# Tuning a minibinder against a Rap1a immunity protein domain

The target is a Rap1a immunity protein domain-containing protein from Alphaproteobacteria.

Target sequence: MRHLLLPAAAISLFAAPVQAMPVREFIARWTAVGKLGEMARLDPELRRLVNELEAILEAWRADVDKGKATGEPIACPPPRGQAKFDSDKLMAYFKALSPAEQEVELKDGLYAYLNKTYPCPMA

Starting binder: SASAARFRALRPSGPFYLYGGIESVPREELEEELRWVERALRSGAAPPELEEELREYRRELRRELRRRRRQ

Predicted structure:
């Protein structure tokens, strides 16, 4: 009844923060919060989901910039502030993925969408 | 600021601008945002900490709209 429980609890605590949300879960959570209508913008769940998107978009923009410096950018988006991010188009793209494809991490799904949306011109 | 970026991104559908300041947003969209912020504040539905963020966002929107009128 004693000290064997501490190691298991500690392992359990670290396992949860390592797992990233799959595309399937993002679709479900985004859809659910959207049902709040105008009130969704005051709901902390929308804020959490948008924070996830913003973190990935920032990482993606950094990777684009890095690729430009090496001459092989992963995508060719317009300058900051001129690109619209359309959540309806993103959701349509995600919902069109097969069930297996929806099990990939949100970061990977979003990268694929962004790279497809902003292809670089051919040489 | 953090408040402006946070609320501009908080849309469950339609386009939004994740990066850059509000200075790149068309005037008509800033005016619509200001109307939404004022409705949200009047509704009383926002908790106190969110109310403070909404008031900061309102100040930013008003400041930008004033700046554009002087140009």
């Amino acid at each position: 009844m004693r000290h064997l429980l501490l190691p298991a609890a500690a392992i359990s605590l670290f396992a949860a923060p390592v797992q990233a949300m799959p595309v399937r879960e993002f679709i479900a959570r985004w859809t659910a919060v959207g049902k709040l209508g105008e009130m969704a913008r005051l709901d902390p769940e929308l804020r959490r989901l948008v924070n996830e998107l913003e973190a990935i978009l920032e990482a993606w923009r950094a990777d684009v910039d890095k690729g430009k410096a090496t001459g092989e950018p992963i995508a060719c988006p317009p300058p900051r502030g001129q690109a619209k991010f359309d959540s309806d188009k993103l959701m349509a793209y995600f919902k069109a993925l097969s069930p297996a494809e929806q099990e990939v991490e949100l970061k990977d799904g979003l990268y694929a969408y962004l790279n497809k949306t902003y292809p670089c011109p051919m040489a | 600021s953090a408040s402006a970026a946070r609320f501009r991104a908080l849309r469950p559908s339609g386009p939004f601008y994740l990066y850059g300041g509000i200075e790149s947003v068309p005037r008509e969209e800033l005016e619509e945002e200001l109307r939404w912020v004022e409705r949200a504040l009047r509704s009383g539905a926002a908790p106190p900490e969110l109310e403070e963020e909404l008031r900061e966002y309102r100040r930013e929107l008003r400041r930008e709209l004033r700046r554009r009128r002087r140009q």

All structures and changes in binding described here are computational predictions, unconfirmed by measurement.

## The strand and its neighbors

Step 1 changes binder Phe16 to Ile, Arg39 to Glu and Glu52 to Arg. Phe16, in the binder's strand, pairs backbones with target Phe85. Arg39, in helix 2, forms a salt bridge with target Glu38, while Glu52, in helix 3, has no stable contact.

In silico the variant is level with the start, which remains the working design. Ile16 keeps the pairing, and the salt bridge disappears, so it may be dispensable.

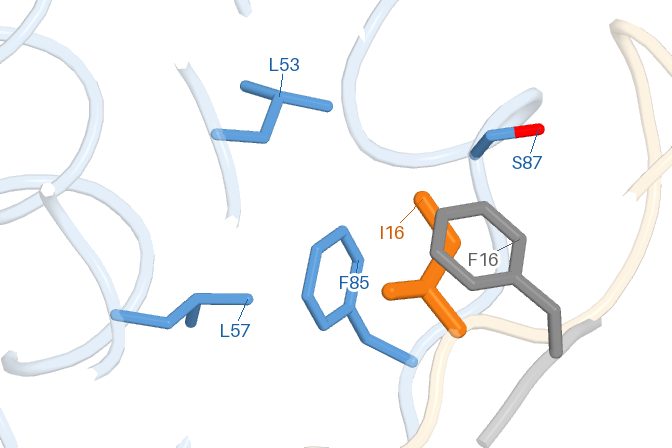
Phe16 to Ile near target Leu53, Leu57, Phe85 and Ser87, with the old side chain gray, the new one orange and target residues blue. In every panel, a dashed line is a polar contact in that particular model; the text follows the consensus of the predictions, so the two can differ.

Step 2 changes two binder loop residues, Leu18 to Trp and Ser24 to Thr. Leu18 lies against target Glu54, Leu57 and Phe85, and Ser24 grazes target Gly81. Predicted binding hardly moves, so neither is kept. Trp18 rests on target Lys84 instead, perhaps trading one contact patch for another, and Thr24 makes no lasting contact.

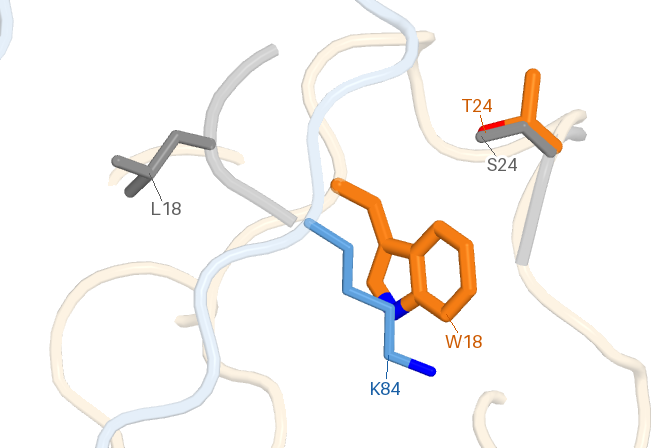
Leu18 to Trp and Ser24 to Thr with target Lys84, the old binder overlaid on the new pose.

Step 3 tries Ala9 to Leu, in the loop before the strand, and Arg39 to Lys. Ala9 skims target Val50 and Glu54, and Arg39 pairs with target Glu38. The result is a tie in silico, and the working design stays. Lys39 preserves the charge and the salt bridge, while Leu9 finds no steady partner.

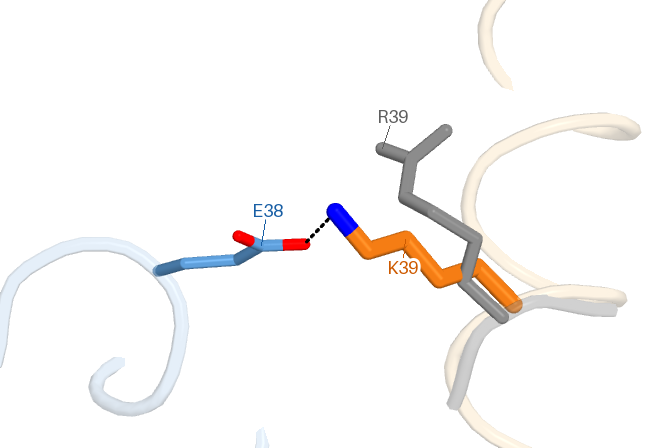
Arg39 to Lys beside target Glu38.

## The flanking loops and helix 2

Step 4 makes three loop substitutions: Leu10 to Ala, Ser24 to His and Ala45 to Gln. Leu10 sits against target Leu46, Arg47 and Val50. Ser24 brushes target Gly81, and Ala45 brushes target Met39 and Leu42.

This variant outperforms the start in silico and becomes the working design. Ala10 retains the Val50 contact and a backbone hydrogen bond to target Arg41, His24 settles against target Gly81 and Gln82, and Gln45 stays peripheral. The histidine ring's extra surface may help, but no substitution is isolated.

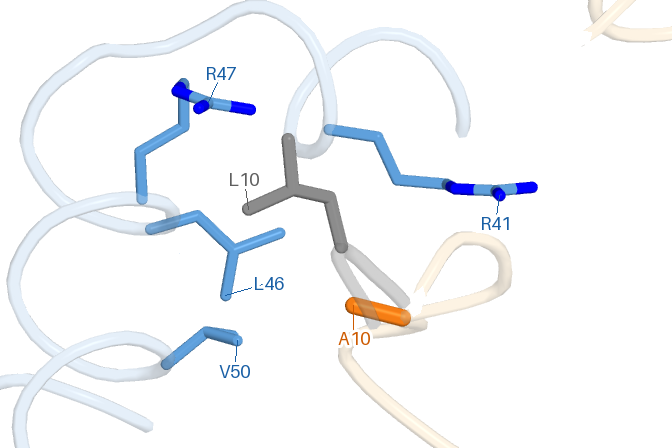
Leu10 to Ala near target Arg41, Leu46, Arg47 and Val50.

Step 5 changes Arg8 to Val, in helix 1, and Gln45 to Leu. Arg8 lightly touches target Arg41, as Gln45 does target Met39 and Leu42. The pair underperforms in silico and is dropped. Val8's backbone bonds to target Arg41 and Leu45 meets target Met39, but binder Trp36 loses its hold on target Glu38, which may outweigh both gains.

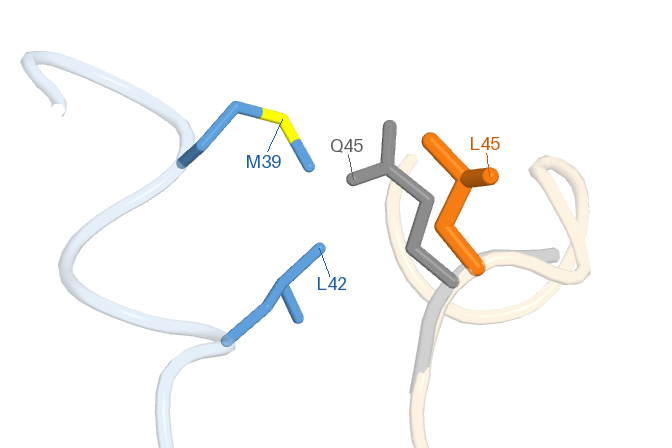
Gln45 to Leu beside target Met39 and Leu42.

Step 6 combines Ala9 to Leu, Pro15 to Thr and His24 to Ser. Ala9 now grazes target Arg41, the strand's Pro15 leans on target Lys84, and His24 covers target Gly81 and Gln82. In silico this underperforms the working design. Leu9 adds no contact, Thr15 only skims target Phe85 and Asp86, and Ser24 keeps just Gly81. Since Leu9 is tolerated in step 3, the other two are likelier causes.

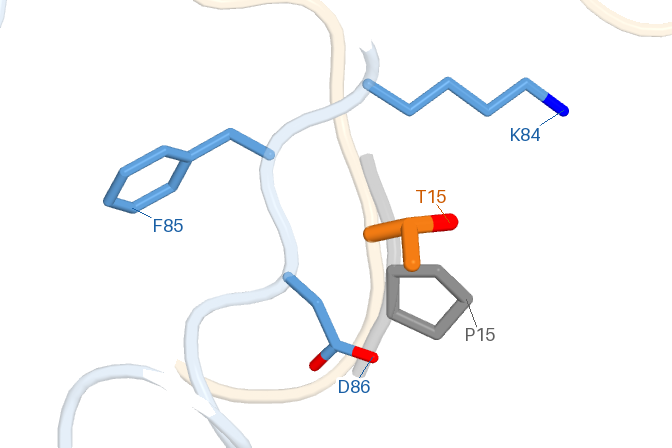
Pro15 to Thr near target Lys84, Phe85 and Asp86.

Step 7 changes Pro12 to Glu, Phe16 to Trp and Leu50 to Val. The loop's Pro12 contacts target Trp30, Gly34 and Ala40, Phe16 contacts target Phe85 and Ser87, and Leu50, in helix 3, touches target Leu42 and Arg47. The variant underperforms in silico, and its placement is too uncertain to read contacts. A charge at position 12, extra bulk at 16 or shorter reach at 50 could each contribute.

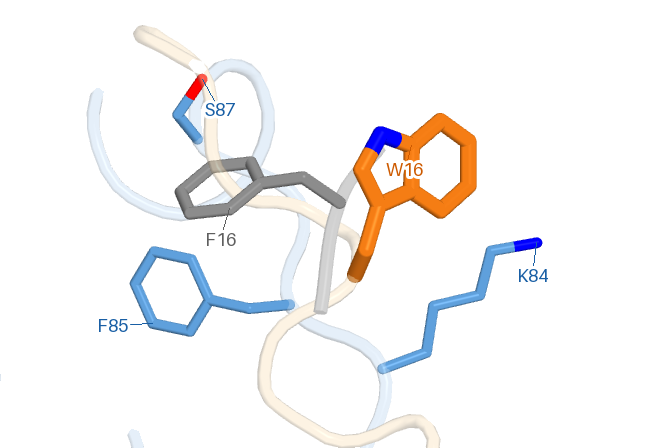
Phe16 to Trp overlaid on the earlier pose, with target Lys84, Phe85 and Ser87.

Step 8 alters helix 2: Glu29 to Val, Glu33 to His and Ala40 to Leu. The glutamates form salt bridges with target Lys84 and Arg41 respectively, and binder Ala40 touches target Leu42. The trio underperforms by a wide margin in silico, with no reliable binding mode. Removing two acids that face basic residues is a plausible cause, though Leu40 may also crowd the interface.

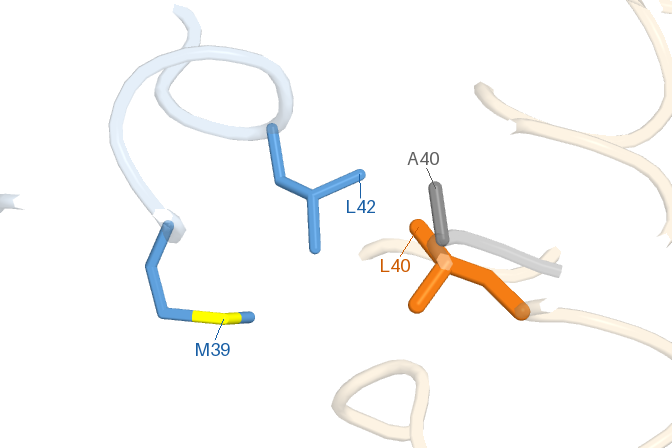
Binder Ala40 to Leu near target Met39 and Leu42.

## The loop leading into the strand

Step 9 changes Ala9 to Asn and Pro26 to Gln. Ala9 just reaches target Arg41, while Pro26, in a later loop, has no stable contact.

The pair outperforms the working design in silico and is carried forward. Asn9 hydrogen-bonds to target Glu54, binder Ser13 bonds to target Asp88, and binder Phe16 gains contact with target Glu54 and Leu57. An amide suits the acidic partner, so Asn9 is the likelier contributor, although Gln26, still off the interface, could act indirectly.

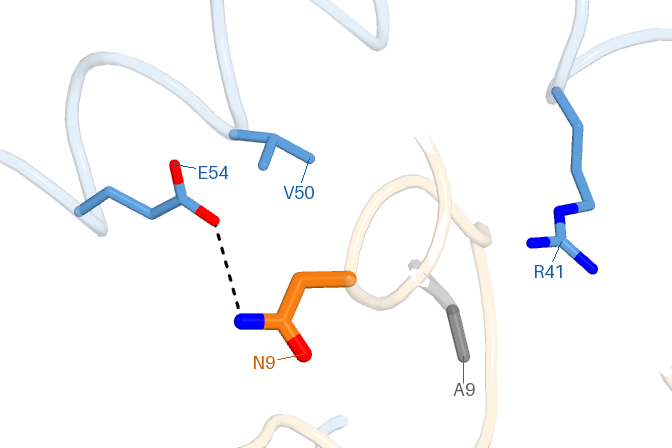
Ala9 to Asn with target Arg41, Val50 and Glu54.

Step 10 tries Phe7 to Glu, in helix 1, and Phe16 to Met. Phe7's backbone bonds to target Arg41, and Phe16 nestles among target Val50, Leu53, Glu54, Leu57 and Phe85. In silico the variant underperforms heavily. The binder shifts, and neither new residue holds a contact. This largely nonpolar pocket may prefer the ring to flexible Met, but Ile is tolerated in step 1, so losing Phe7 could matter as much.

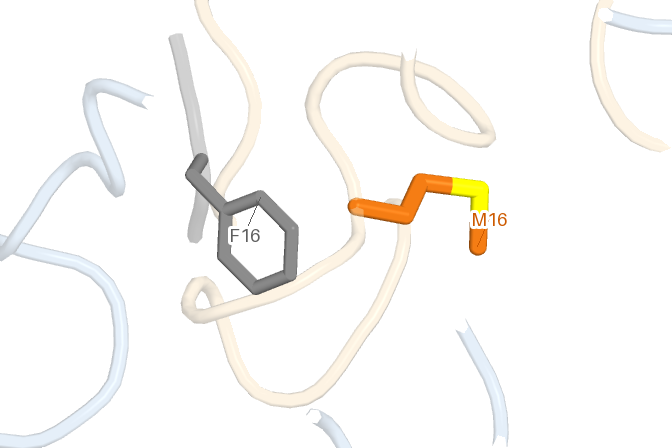
Phe16 to Met, with the old binder overlaid on the new pose and no target residue near enough to draw.

Step 11 changes Arg11 to Asp, Pro12 to Glu and Glu33 to Arg. Arg11 sits near the like-charged target Arg41, Glu33's salt-bridge partner, and Pro12 contacts target Trp30 and Ala40. The set greatly underperforms in silico, and no dependable complex emerges. Any relief of repulsion at position 11 is probably outweighed by a new positive charge at 33 or the loss of proline's rigidity.

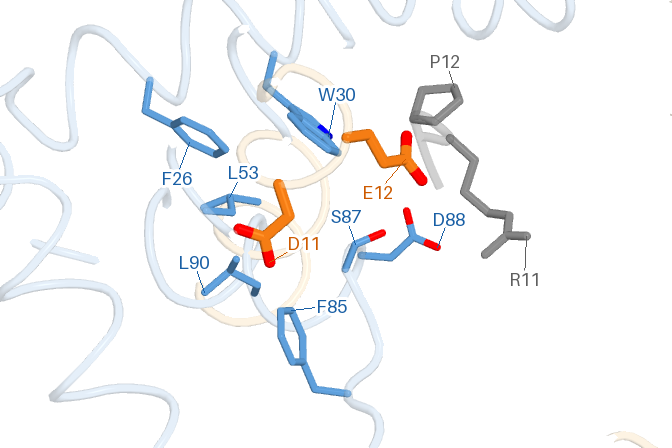
Pro12 to Glu and Arg11 to Asp overlaid on the earlier pose, with target residues including Trp30, Phe85 and Asp88.

Step 12 introduces Arg6 to Trp, Gly14 to Tyr and Leu18 to Trp. Arg6, in helix 1, lies near target Arg47, and Gly14's backbone bonds to target Ser87 and Asp88. Leu18 fits among target Leu57, Trp60, Ala83, Phe85 and Tyr118.

This combination underperforms in silico. Trp6 gains contact with target Arg47 and Val50, but Tyr14 merely rests on target Asp86, and Trp18 loses backbone bonds to target Arg61 and Ala83. The added bulk probably keeps the backbone from approaching closely.

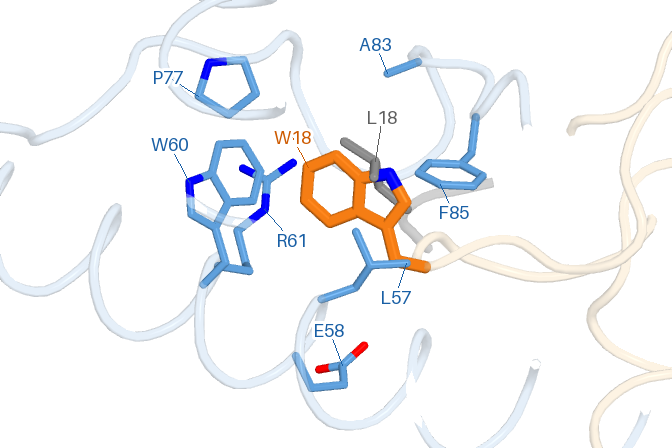
Leu18 to Trp among target residues including Leu57, Trp60, Arg61, Ala83 and Phe85.

## The helical face and surrounding loops

Step 13 changes Phe7 to Gln, Glu29 to Tyr and Arg39 to Val. The old residues engage target Arg41, Lys84 and Glu38, respectively. The variant underperforms severely in silico and cannot be placed with confidence. Because Arg39 is replaceable in steps 1 and 3, suspicion falls more on losing the Phe7 ring or the Glu29 salt bridge.

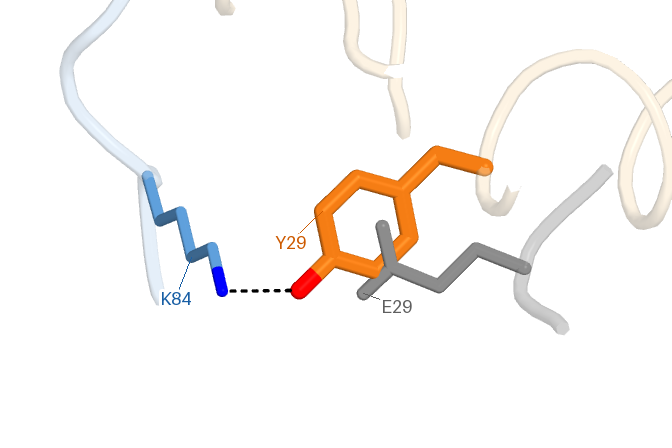
Glu29 to Tyr beside target Lys84.

Step 14 makes Ala40 to Val, Glu51 to Arg and Arg68 to Gln. Binder Ala40 now only grazes target Leu42, and the other two, in helix 3, have no steady contacts.

In silico the trio outperforms the working design and replaces it. Val40 and binder Pro47 press against target Leu42, and binder Gly20's backbone bonds to target Arg80. Valine plausibly fills a small nonpolar gap. Arg51 and Gln68 remain off the interface, though indirect effects are possible.

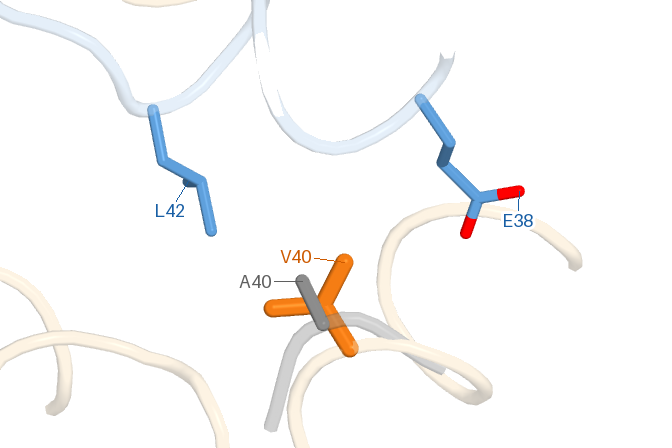
Binder Ala40 to Val near target Glu38 and Leu42.

Step 15 changes Asn9 to Leu, Arg27 to Phe in helix 2, and Arg51 back to Glu. Only Asn9 has a steady contact, its bond to target Glu54. The variant underperforms sharply in silico. Leu9 cannot form that bond, and binder Phe16 loses contact with target Leu53 and Glu54. Given step 3, the cost probably reflects losing Asn more than gaining Leu, and the other substitutions may share it.

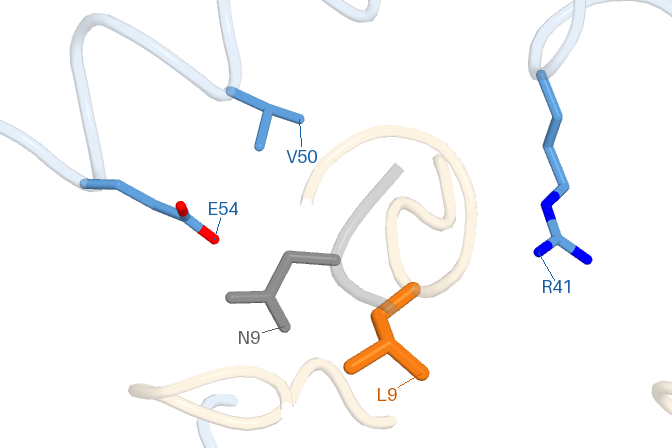
Asn9 to Leu with target Arg41, Val50 and Glu54.

Step 16 tries Arg11 to Tyr, Ser13 to His and Glu29 to Ile. Arg11 neighbors target Arg41, Ser13 bonds to target Asp88, and Glu29 pairs with target Lys84. In silico this underperforms by a large margin. Tyr11 lies against target Arg41, but His13 only brushes the target and Ile29 has no stable contact. The lost polar pairings are a likely explanation.

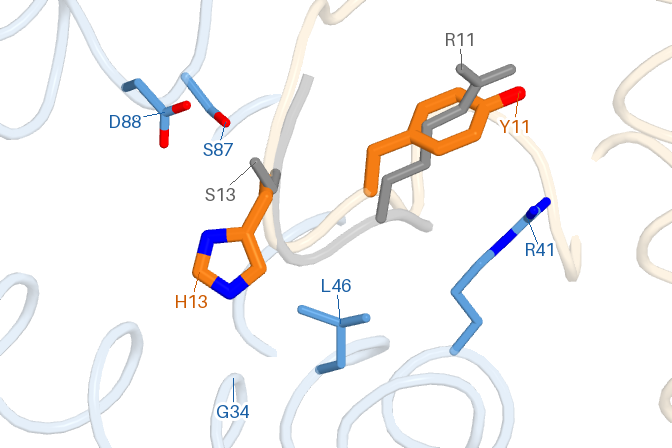
Arg11 to Tyr and Ser13 to His near target Gly34, Arg41, Leu46, Ser87 and Asp88.

Step 17 changes Tyr19 to Trp and His24 to Thr, in the loop after the strand. Tyr19 touches target Arg61, Arg80 and Ala83, and His24 touches target Gly81. The pair underperforms in silico. Those contacts survive and Trp19 adds target Pro77, but binder Gly20 loses its bond to target Arg80. The contacts do not clearly explain the result.

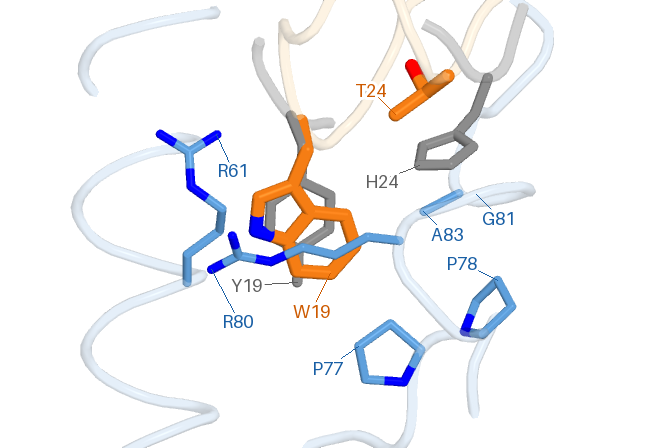
Tyr19 to Trp and His24 to Thr near target residues including Arg61, Pro77, Arg80 and Gly81.

## The whole interface

The best design is that of step 14, which carries the substitutions of steps 4, 9 and 14 and far outperforms the start in silico.

Final binder: SASAARFRNARPSGPFYLYGGIEHVQREELEEELRWVERVLRSGQAPPELREELREYRRELRRELRRQRRQ

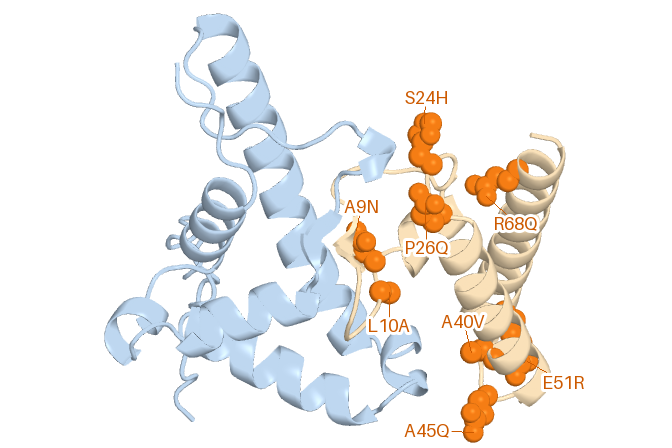
The final complex, with the target pale blue, the binder pale orange and side chains that differ from the start as orange spheres.

The predictions favor a binder strand paired with target Phe85, with hydrophobic side chains at binder positions 16 and 18, here Phe and Leu, beside target Leu57. In the preceding loop they favor Pro12, Gly14 and compact hydrogen-bond donors: Asn9 for target Glu54 and Ser13 for target Asp88.

On the helices, they favor acids at binder positions 29 and 33, opposite target Lys84 and Arg41, and a nonpolar cluster including Trp36, Val40 and Leu50 around target Leu42. The charge at binder position 39 appears less important.

The predictions disfavor variants that remove those acids, replace binder Phe7 with a polar residue, put Glu at position 12 or add bulk at 13 and 14. Extra nonpolar contact seems a poor trade when it costs hydrogen bonds. Every step changes several residues together, so each single-position preference remains an inference.